Substitutions in a nanobody directed at bacterial ParB

A tyrosine in a loop near the end of the target chain, flanked by prolines and acidic residues, marks this site on the bacterial chromosome partitioning protein ParB. The site also includes the N-terminal strand, an aromatic loop and a neighbouring helix. The binder is a nanobody of 120 residues, numbered sequentially rather than by an antibody scheme. All structures and outcomes here come from computational prediction of the interface, not from measurement.

Target sequence: MRQQYHFRRDARGLLAWDVHRLVRLARELPVQRVPLSQIRELNEAYWFSDAHPTTQDIIDHMRLVQEADLAYPIILCPDGRVMDGMHRVSKAVLNGDADVAAVRLTSMPEPDYVNVEPDDLPYDDPENLT

Starting nanobody: QVQLVESGGGMVQPGGSLRLSCAASGFTFSLYKMSWVRRAPGKGPEWVSTISDDGSSTDYADSVKGRFTISRDNAKNTLYLQMNSLKPEDTALYYCAKKLRYGHPLIIYWGQGTQVTVSS

A model of the two together, with the target as the first chain:
């Protein structure tokens, strides 16, 4: 089983969302095809923003790209920014695809945690998502 | 792919002992700190213990300090939890957990868990 937290920073500090909750919110919304040219995170530091990754850190993300399943849509915030699925986006790029399946949230959900260090983020109940 | 498989759970009387194991595969085990997490019936997950990648540093929740010992064998890709002086409140499903070392998003891998039941 796998758990994920999505992060952003704003005036409140470090914001964290449990990706299981984002998936639940997205289930009720339509899936659409989004051109990869519109995925701004491809041209930004996304996985590694504040430090230099080791080769092993790169390999970890490469493994996640290889394991990604494009049958599952990515999750975009209302402004079209990626909240979940950058490994799927990366796989789609490597495949030479023009677009990716996406769900766009209609409103920005409140973060689950504010100003909690990544190492201190709680473990979620592993039974919450199938 | 990352796989974590816990074993060694069972039923034991108060004051008894159990040793849990977690077999790890699909990643370079020796590069990652590892944790035990437990979930009692009707409660949320509770962190139990963490061990550094080389085993030189350990940390424990106050509720288990002095009774539980985390260890690892990097040659066998196995994490252990020795549980002594078990109490009824230790009854829970026990999971081993691995966090991705660095980056965004934070990714946590969980095993399926092994049940520990402490009752007379």
């Amino acid at each position: 089983m796998r758990q994920q937290y999505h992060f952003r920073r704003d005036a409140r500090g470090l914001l964290a969302w449990d990706v299981h909750r984002l998936v639940r919110l997205a289930r009720e919304l339509p899936v659409q095809r989004v051109p990869l040219s519109q995925i701004r995170e491809l041209n930004e530091a996304y996985w590694f923003s504040d430090a230099h990754p080791t080769t092993q850190d790169i390999i970890d993300h490469m493994r996640l790209v290889q394991e990604a399943d494009l049958a599952y849509p990515i999750i975009l915030c209302p402004d079209g920014r990626v909240m979940d699925g950058m490994h799927r986006v990366s796989k789609a790029v490597l495949n030479g695809d023009a677009d990716v399946a996406a769900v766009r949230l209609t409103s920005m959900p409140e973060p689950d945690y504010v100003n909690v260090e990544p190492d201190d983020l709680p473990y979620d109940d592993p039974e919450n998502l199938t | 792919q990352v796989q974590l498989v816990e074993s060694g759970g069972g039923m034991v009387q108060p004051g008894g002992s159990l040793r849990l194991s977690c077999a790890a595969s699909g990643f370079t085990f020796s590069l990652y700190k590892m944790s035990w997490v437990r979930r009692a019936p009707g409660k949320g997950p509770e962190w139990v213990s963490t061990i550094s990648d080389d085993g030189s540093s350990t940390d424990y929740a106050d509720s288990v300090k002095g009774r539980f010992t985390i260890s690892r064998d990097n040659a066998k890709n196995t994490l252990y939890l020795q549980m002594n002086s078990l109490k009824p409140e230790d009854t829970a499903l026990y999971y081993c957990a691995k966090k991705l070392r660095y980056g965004h998003p934070l990714i946590i891998y969980w095993g399926q868990g092994t049940q520990v039941t402490v009752s007379s």

In the starting model, the binder's CDR3 runs along the target's N-terminal strand, with binder L106, I108 and framework W110 bonded backbone to backbone with target Y5, Q3 and M1. Binder Y102 and H104 reach the aromatic loop at target Y46 to F48. The target's tyrosine, Y123, lies between CDR3 and the framework. Each trial modifies the working design, the best design found so far.

The first trial makes P105→E in CDR3, and the predicted interface is more stable. Proline only grazes target Q4, Y5, W47 and H87, whereas glutamate rests against target Y46 and W47 and hydrogen bonds to W47. A carboxylate can accept a bond from a tryptophan's ring NH, which may explain the gain, although salt bridges elsewhere also rearrange. E105 enters the working design.

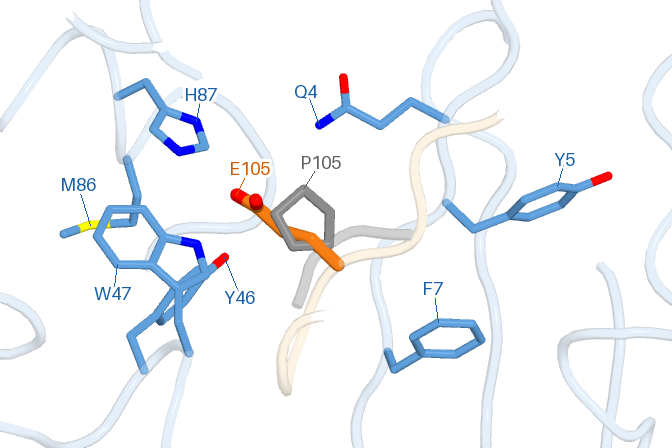
P105→E near target Y46, W47 and H87, with the old side chain in gray, the new one in orange and target residues in blue. In every panel, a dashed line is a polar contact in that particular model; only those that persist from model to model count as bonds in the text.

Set against the working design, I108→N is computed to be worse. Asparagine keeps the backbone pairing with target Q3, adds a side-chain hydrogen bond to it and still touches target Y123. The added bond apparently does not repay the cost of putting a polar amide beside the aromatic ring. I108 stays.

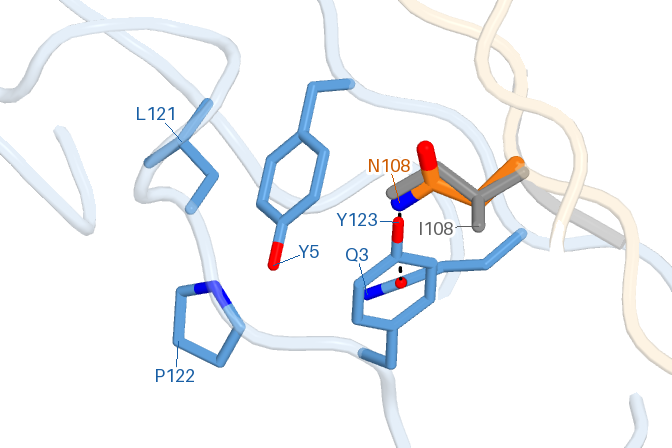
I108→N with target Q3, Y5 and Y123.

For H104→M + I107→W, binding is expected to be on par with the working design's. Methionine retains the backbone bonds to target F7 and Y46, trades contact with target H6 for R8, and lacks histidine's side-chain bond to the F7 backbone. Tryptophan keeps isoleucine's contacts with target R2, Q4 and L64 and also reaches H87. A loss and a gain may cancel, and neither substitution is kept.

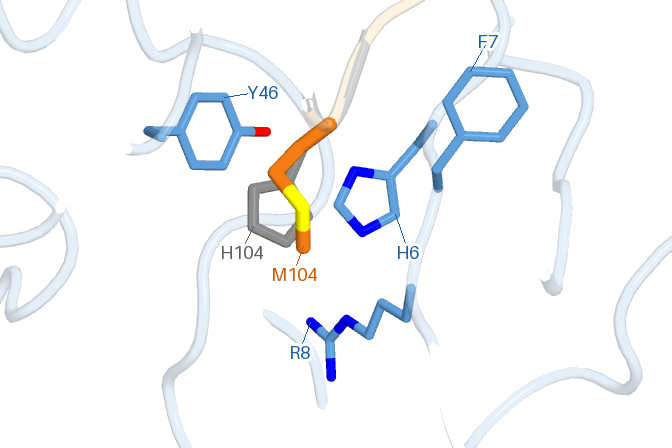
H104→M with target H6, F7, R8 and Y46.

With L106→F + I108→L, the modelled interface binds worse. Both backbone pairings survive, and the new side chains touch more of the target, F106 adding L121 and L108 adding Q3 and Y5. Elsewhere, binder Y102 leaves target D60 and binder I107 leaves target L64. The new shapes may displace the loop, though neither can be blamed alone. The pair is dropped.

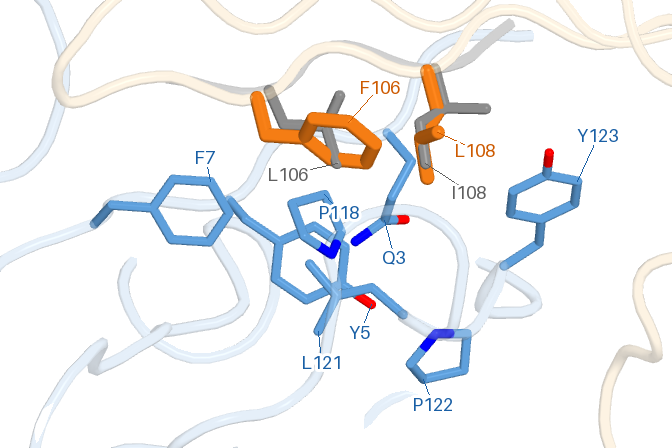
L106→F + I108→L with target Y5, F7, L121 and Y123.

The I107→V variant shows poorer predicted binding. Isoleucine lies against target R2, Q4 and L64, spanning strand and helix. Valine is one carbon smaller, but its placement is too uncertain for contacts to explain the result. I107 remains.

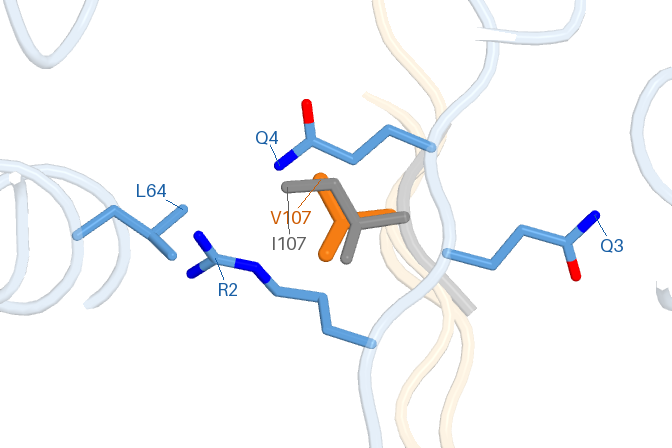
I107→V with target R2, Q4 and L64.

After G103→K, the computed interface is more stable. Glycine offers only a backbone bond to target W47. Lysine preserves it, lies along target Y46, W47 and S49, and hydrogen bonds to the backbone of target A45. Its long stem and terminal amine plausibly suit a loop that presents both rings and backbone carbonyls. K103 is carried forward.

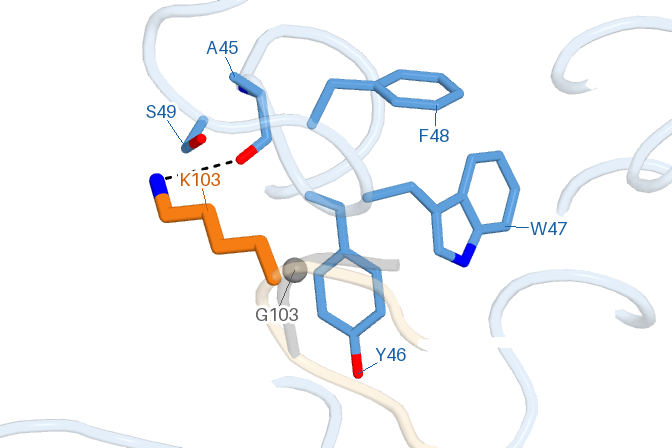
G103→K with target A45, Y46, W47 and S49.

Relative to the working design, H104→F is predicted to be worse. Phenylalanine still meets target Y46, but it cannot reproduce histidine's side-chain bond to the backbone of target F7, and the backbone pairing with Y46 also disappears. A ring alone seems a poor replacement where strand and aromatic loop meet. H104 is retained.

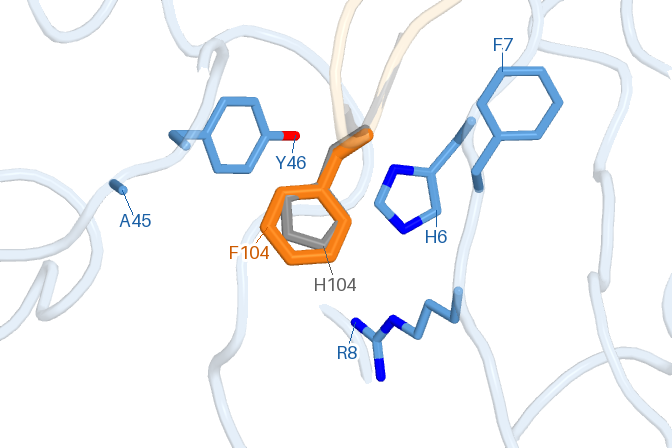
H104→F with target H6, F7 and Y46.

For R101→I + Y102→R, binding is expected to be stronger than the working design's. Position 101 touches target P118 with either side chain. At 102, arginine keeps tyrosine's contacts with target W47, F48 and H61, while adding a salt bridge to D57 and a hydrogen bond to H61. Charge pairing with the acidic helix is a plausible contributor, but the trial does not separate the substitutions. Both are adopted.

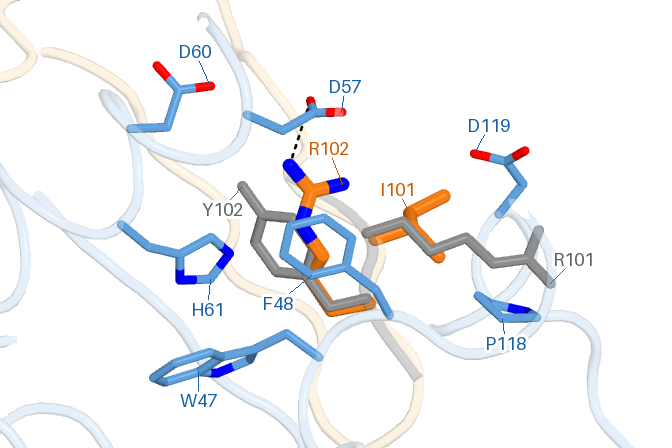
R101→I + Y102→R with target W47, F48, D57, H61 and P118.

With G26→W in CDR1, the modelled interface binds no differently. Either residue bonds to target R63 through its backbone, and the large indole finds no target contact of its own. G26 stays.

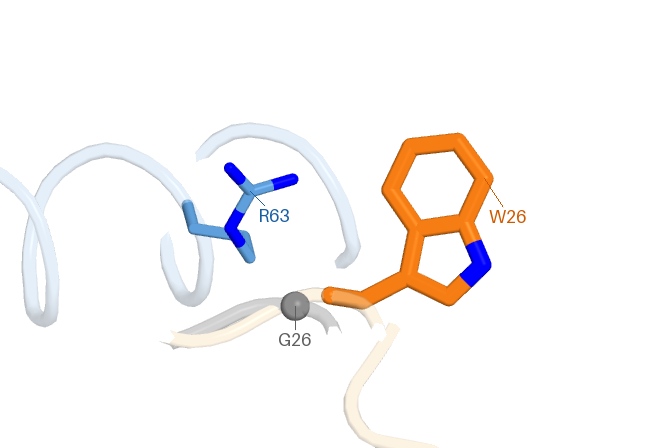
G26→W with target R63.

The Y109→F variant shows essentially unchanged predicted binding. The ring, at the end of CDR3, remains against target R2 and now also touches target L64. The hydroxyl appears dispensable, but removing it brings no advantage, so Y109 remains.

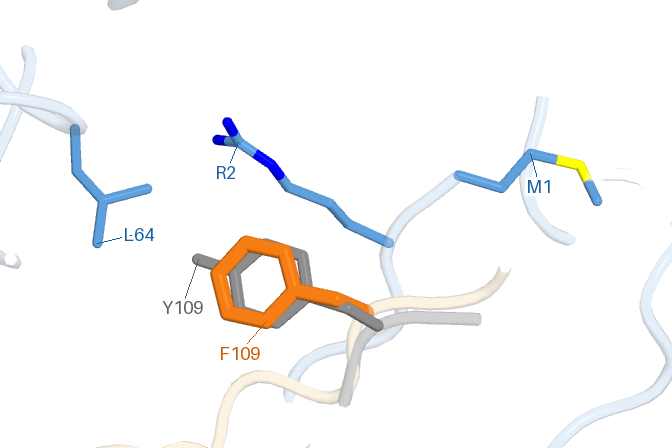
Y109→F with target M1, R2 and L64.

After K99→F + H104→Y, the predicted interface is far less stable. F99 still lies against target Y123 but loses lysine's hydrogen bond to the backbone of target D119, removing a positive charge beside an acidic stretch. Y104 loses the same bonds to target F7 and Y46 that phenylalanine does. Both substitutions may contribute, and both are discarded.

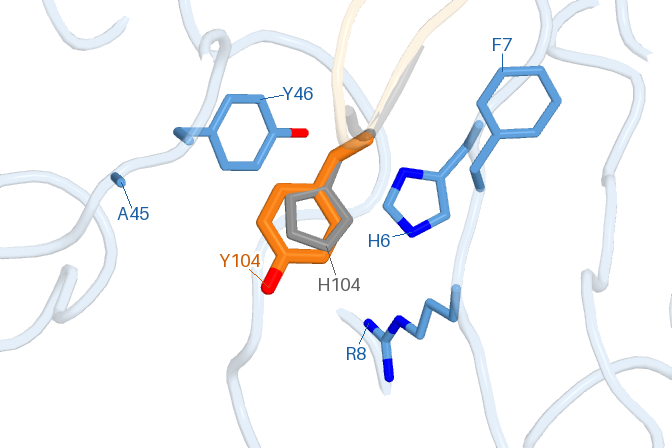
H104→Y with target H6, F7 and Y46.

Compared with the working design, E105→V + I108→N is computed to be far worse. Valine gives up the hydrogen bond to target W47 and only skims its surroundings. Asparagine again adds a bond to target Q3, while binder P45 loses contact with target Y123 and D124. Since N108 is unfavorable alone, valine's share of the loss is unclear. Neither is kept.

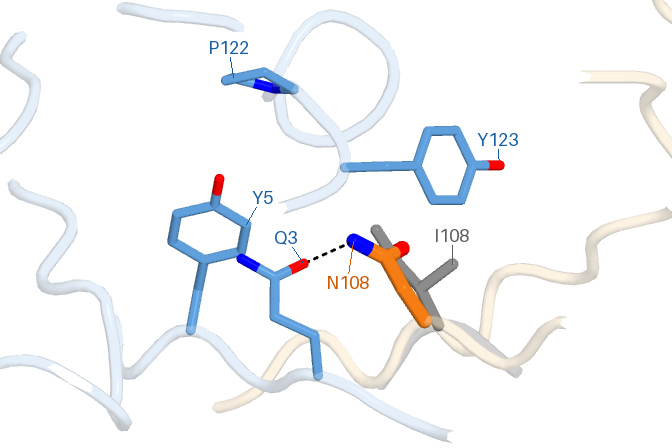
I108→N with target Q3, Y5, P122 and Y123.

For R102→Y + E105→P, binding is expected to be far weaker than the working design's. Both positions revert to their starting residues. Y102 has no lasting contact with the target, forfeiting arginine's bonds to D57 and H61, and P105 touches target Q4 instead of bonding to W47. Because tyrosine does make contacts in earlier designs, this suggests that the loop as a whole sits differently. R102 and E105 stay.

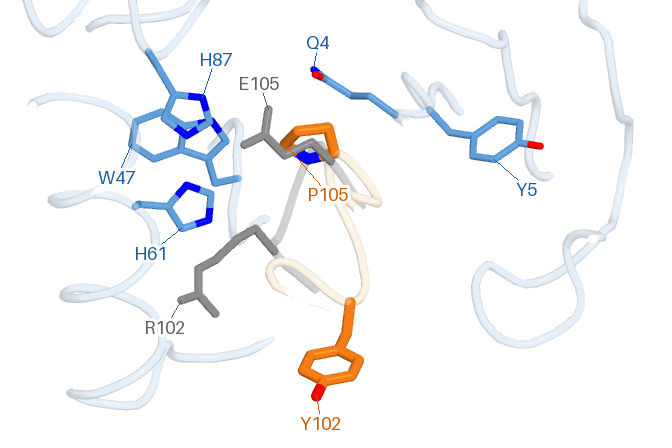
R102→Y + E105→P with target Q4, W47 and H61, the old binder superimposed on the new pose.

With A97→V, at the base of CDR3, the modelled interface binds better. Both side chains only brush target Y123, so direct contacts do not explain the gain. The effect may be indirect, as binder K99 gains a hydrogen bond to target Y123 and binder I101 reaches target D119. V97 joins the working design.

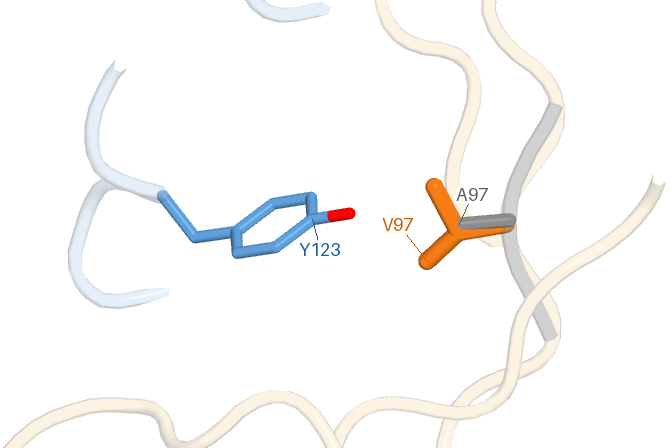
A97→V with target Y123.

The I108→N variant of this updated design shows far poorer predicted binding. The extra hydrogen bond to target Q3 forms again, but binder K99 loses its salt bridge and hydrogen bond to target D119 and its packing against target Y123. Isoleucine plausibly helps organize the side chains around that tyrosine, and it is retained.

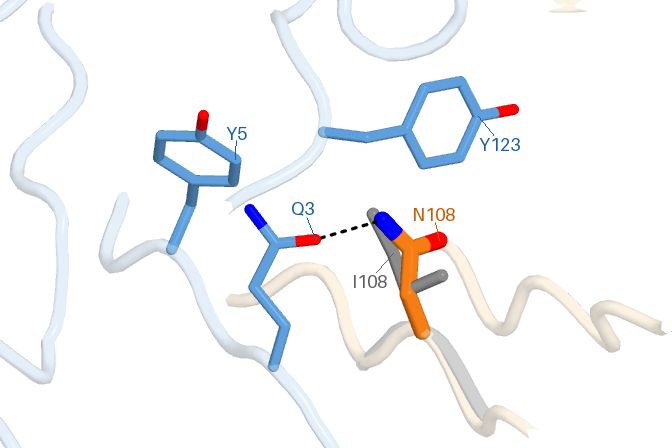
I108→N with target Q3, Y5 and Y123.

After L100→I + K103→N, the computed interface is less stable. Position 100 makes only glancing contact with the helix around target D60 in either form. Asparagine bonds to target S49 but loses lysine's bond to the backbone of target A45, and binder H104 loses its backbone pairing with target Y46. The shorter reach at 103 may matter, though an effect of I100 cannot be excluded. The pair is dropped.

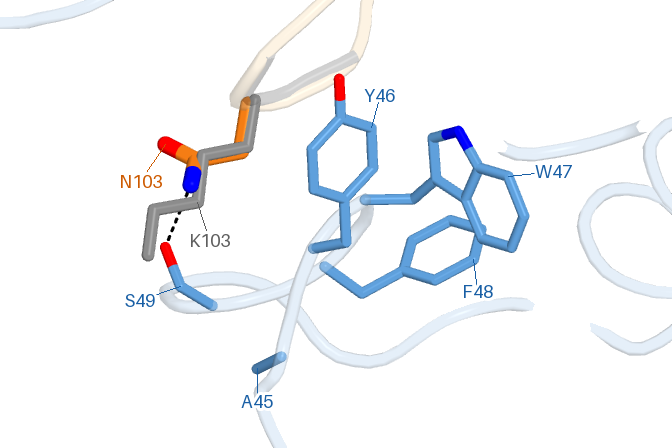
K103→N with target A45, Y46, W47 and S49.

Against the working design, Y32→F in CDR1 is predicted to be about equivalent. Removing the hydroxyl removes a hydrogen bond to target D60, leaving only faint contact. That bond may be worth little, or gains elsewhere, such as binder I107 meeting target L64, may offset it. Y32 stays.

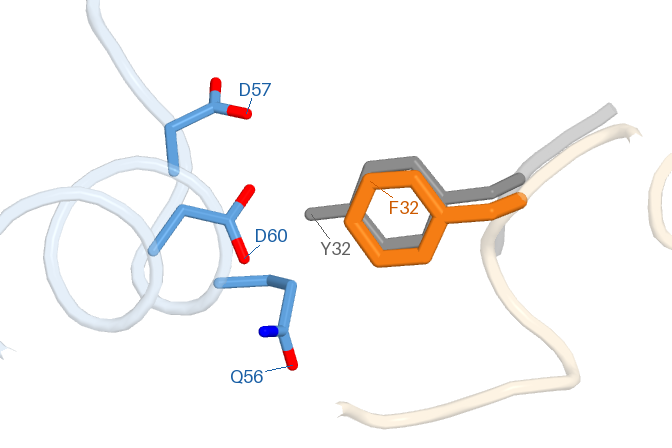
Y32→F with target Q56, D57 and D60.

For V97→T, binding is expected to be on par with the working design's. Threonine, similar in shape to valine, rests against target Y123 and hydrogen bonds to it, while binder K99 loses its own bond to that residue. One bond seems to replace the other, and V97 is kept.

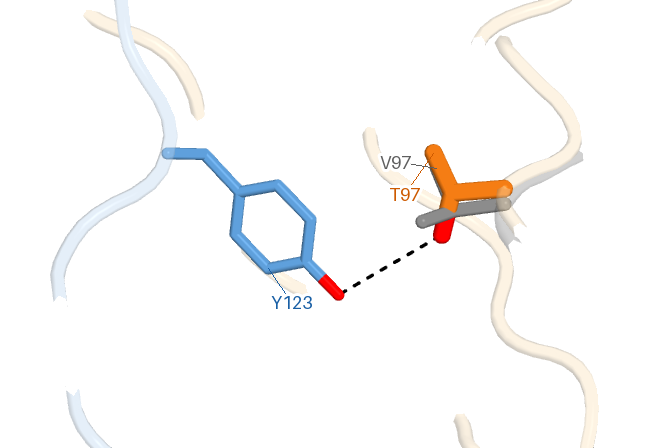
V97→T with target Y123.

The best design overall carries A97→V + R101→I + Y102→R + G103→K + P105→E, all in CDR3. It is predicted to bind far better than the starting nanobody, and its interface is modelled with confidence.

Final nanobody: QVQLVESGGGMVQPGGSLRLSCAASGFTFSLYKMSWVRRAPGKGPEWVSTISDDGSSTDYADSVKGRFTISRDNAKNTLYLQMNSLKPEDTALYYCVKKLIRKHELIIYWGQGTQVTVSS

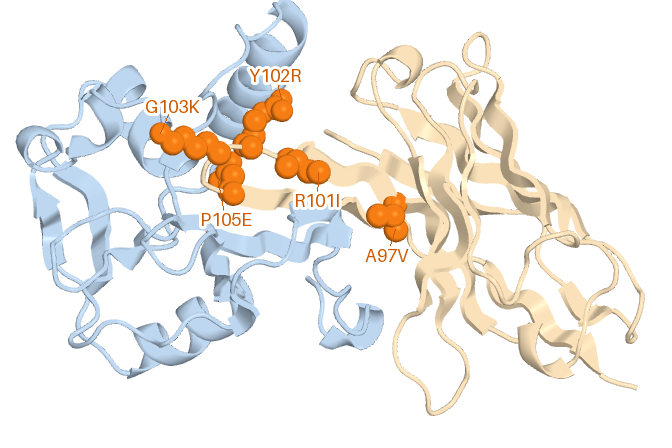
The final complex, with the target in pale blue, the binder in pale orange and side chains that differ from the start as orange spheres.

The predictions favor a binder that pairs its backbone with the target's N-terminal strand through L106, I108 and W110, and surrounds target Y123 with largely nonpolar side chains. They favor isoleucine at binder 107 and 108 and a small branched residue, valine or threonine, at 97. At the target's aromatic loop, the preferred binder residues combine packing with hydrogen bonding: a long lysine at 103, histidine at 104 and glutamate at 105. Positive side chains face the acidic patches, binder K99 at target D119 and binder R102 at target D57, although the evidence for these comes from paired substitutions. The changes tried at binder 26, 32 and 109 make little difference.

The predictions disfavor asparagine at binder 108 despite its extra hydrogen bond, valine at 107, phenylalanine at 104, and F106 combined with L108. They also disfavor the paired substitutions that remove the existing polar bonds of binder 99, 102, 103 or 105.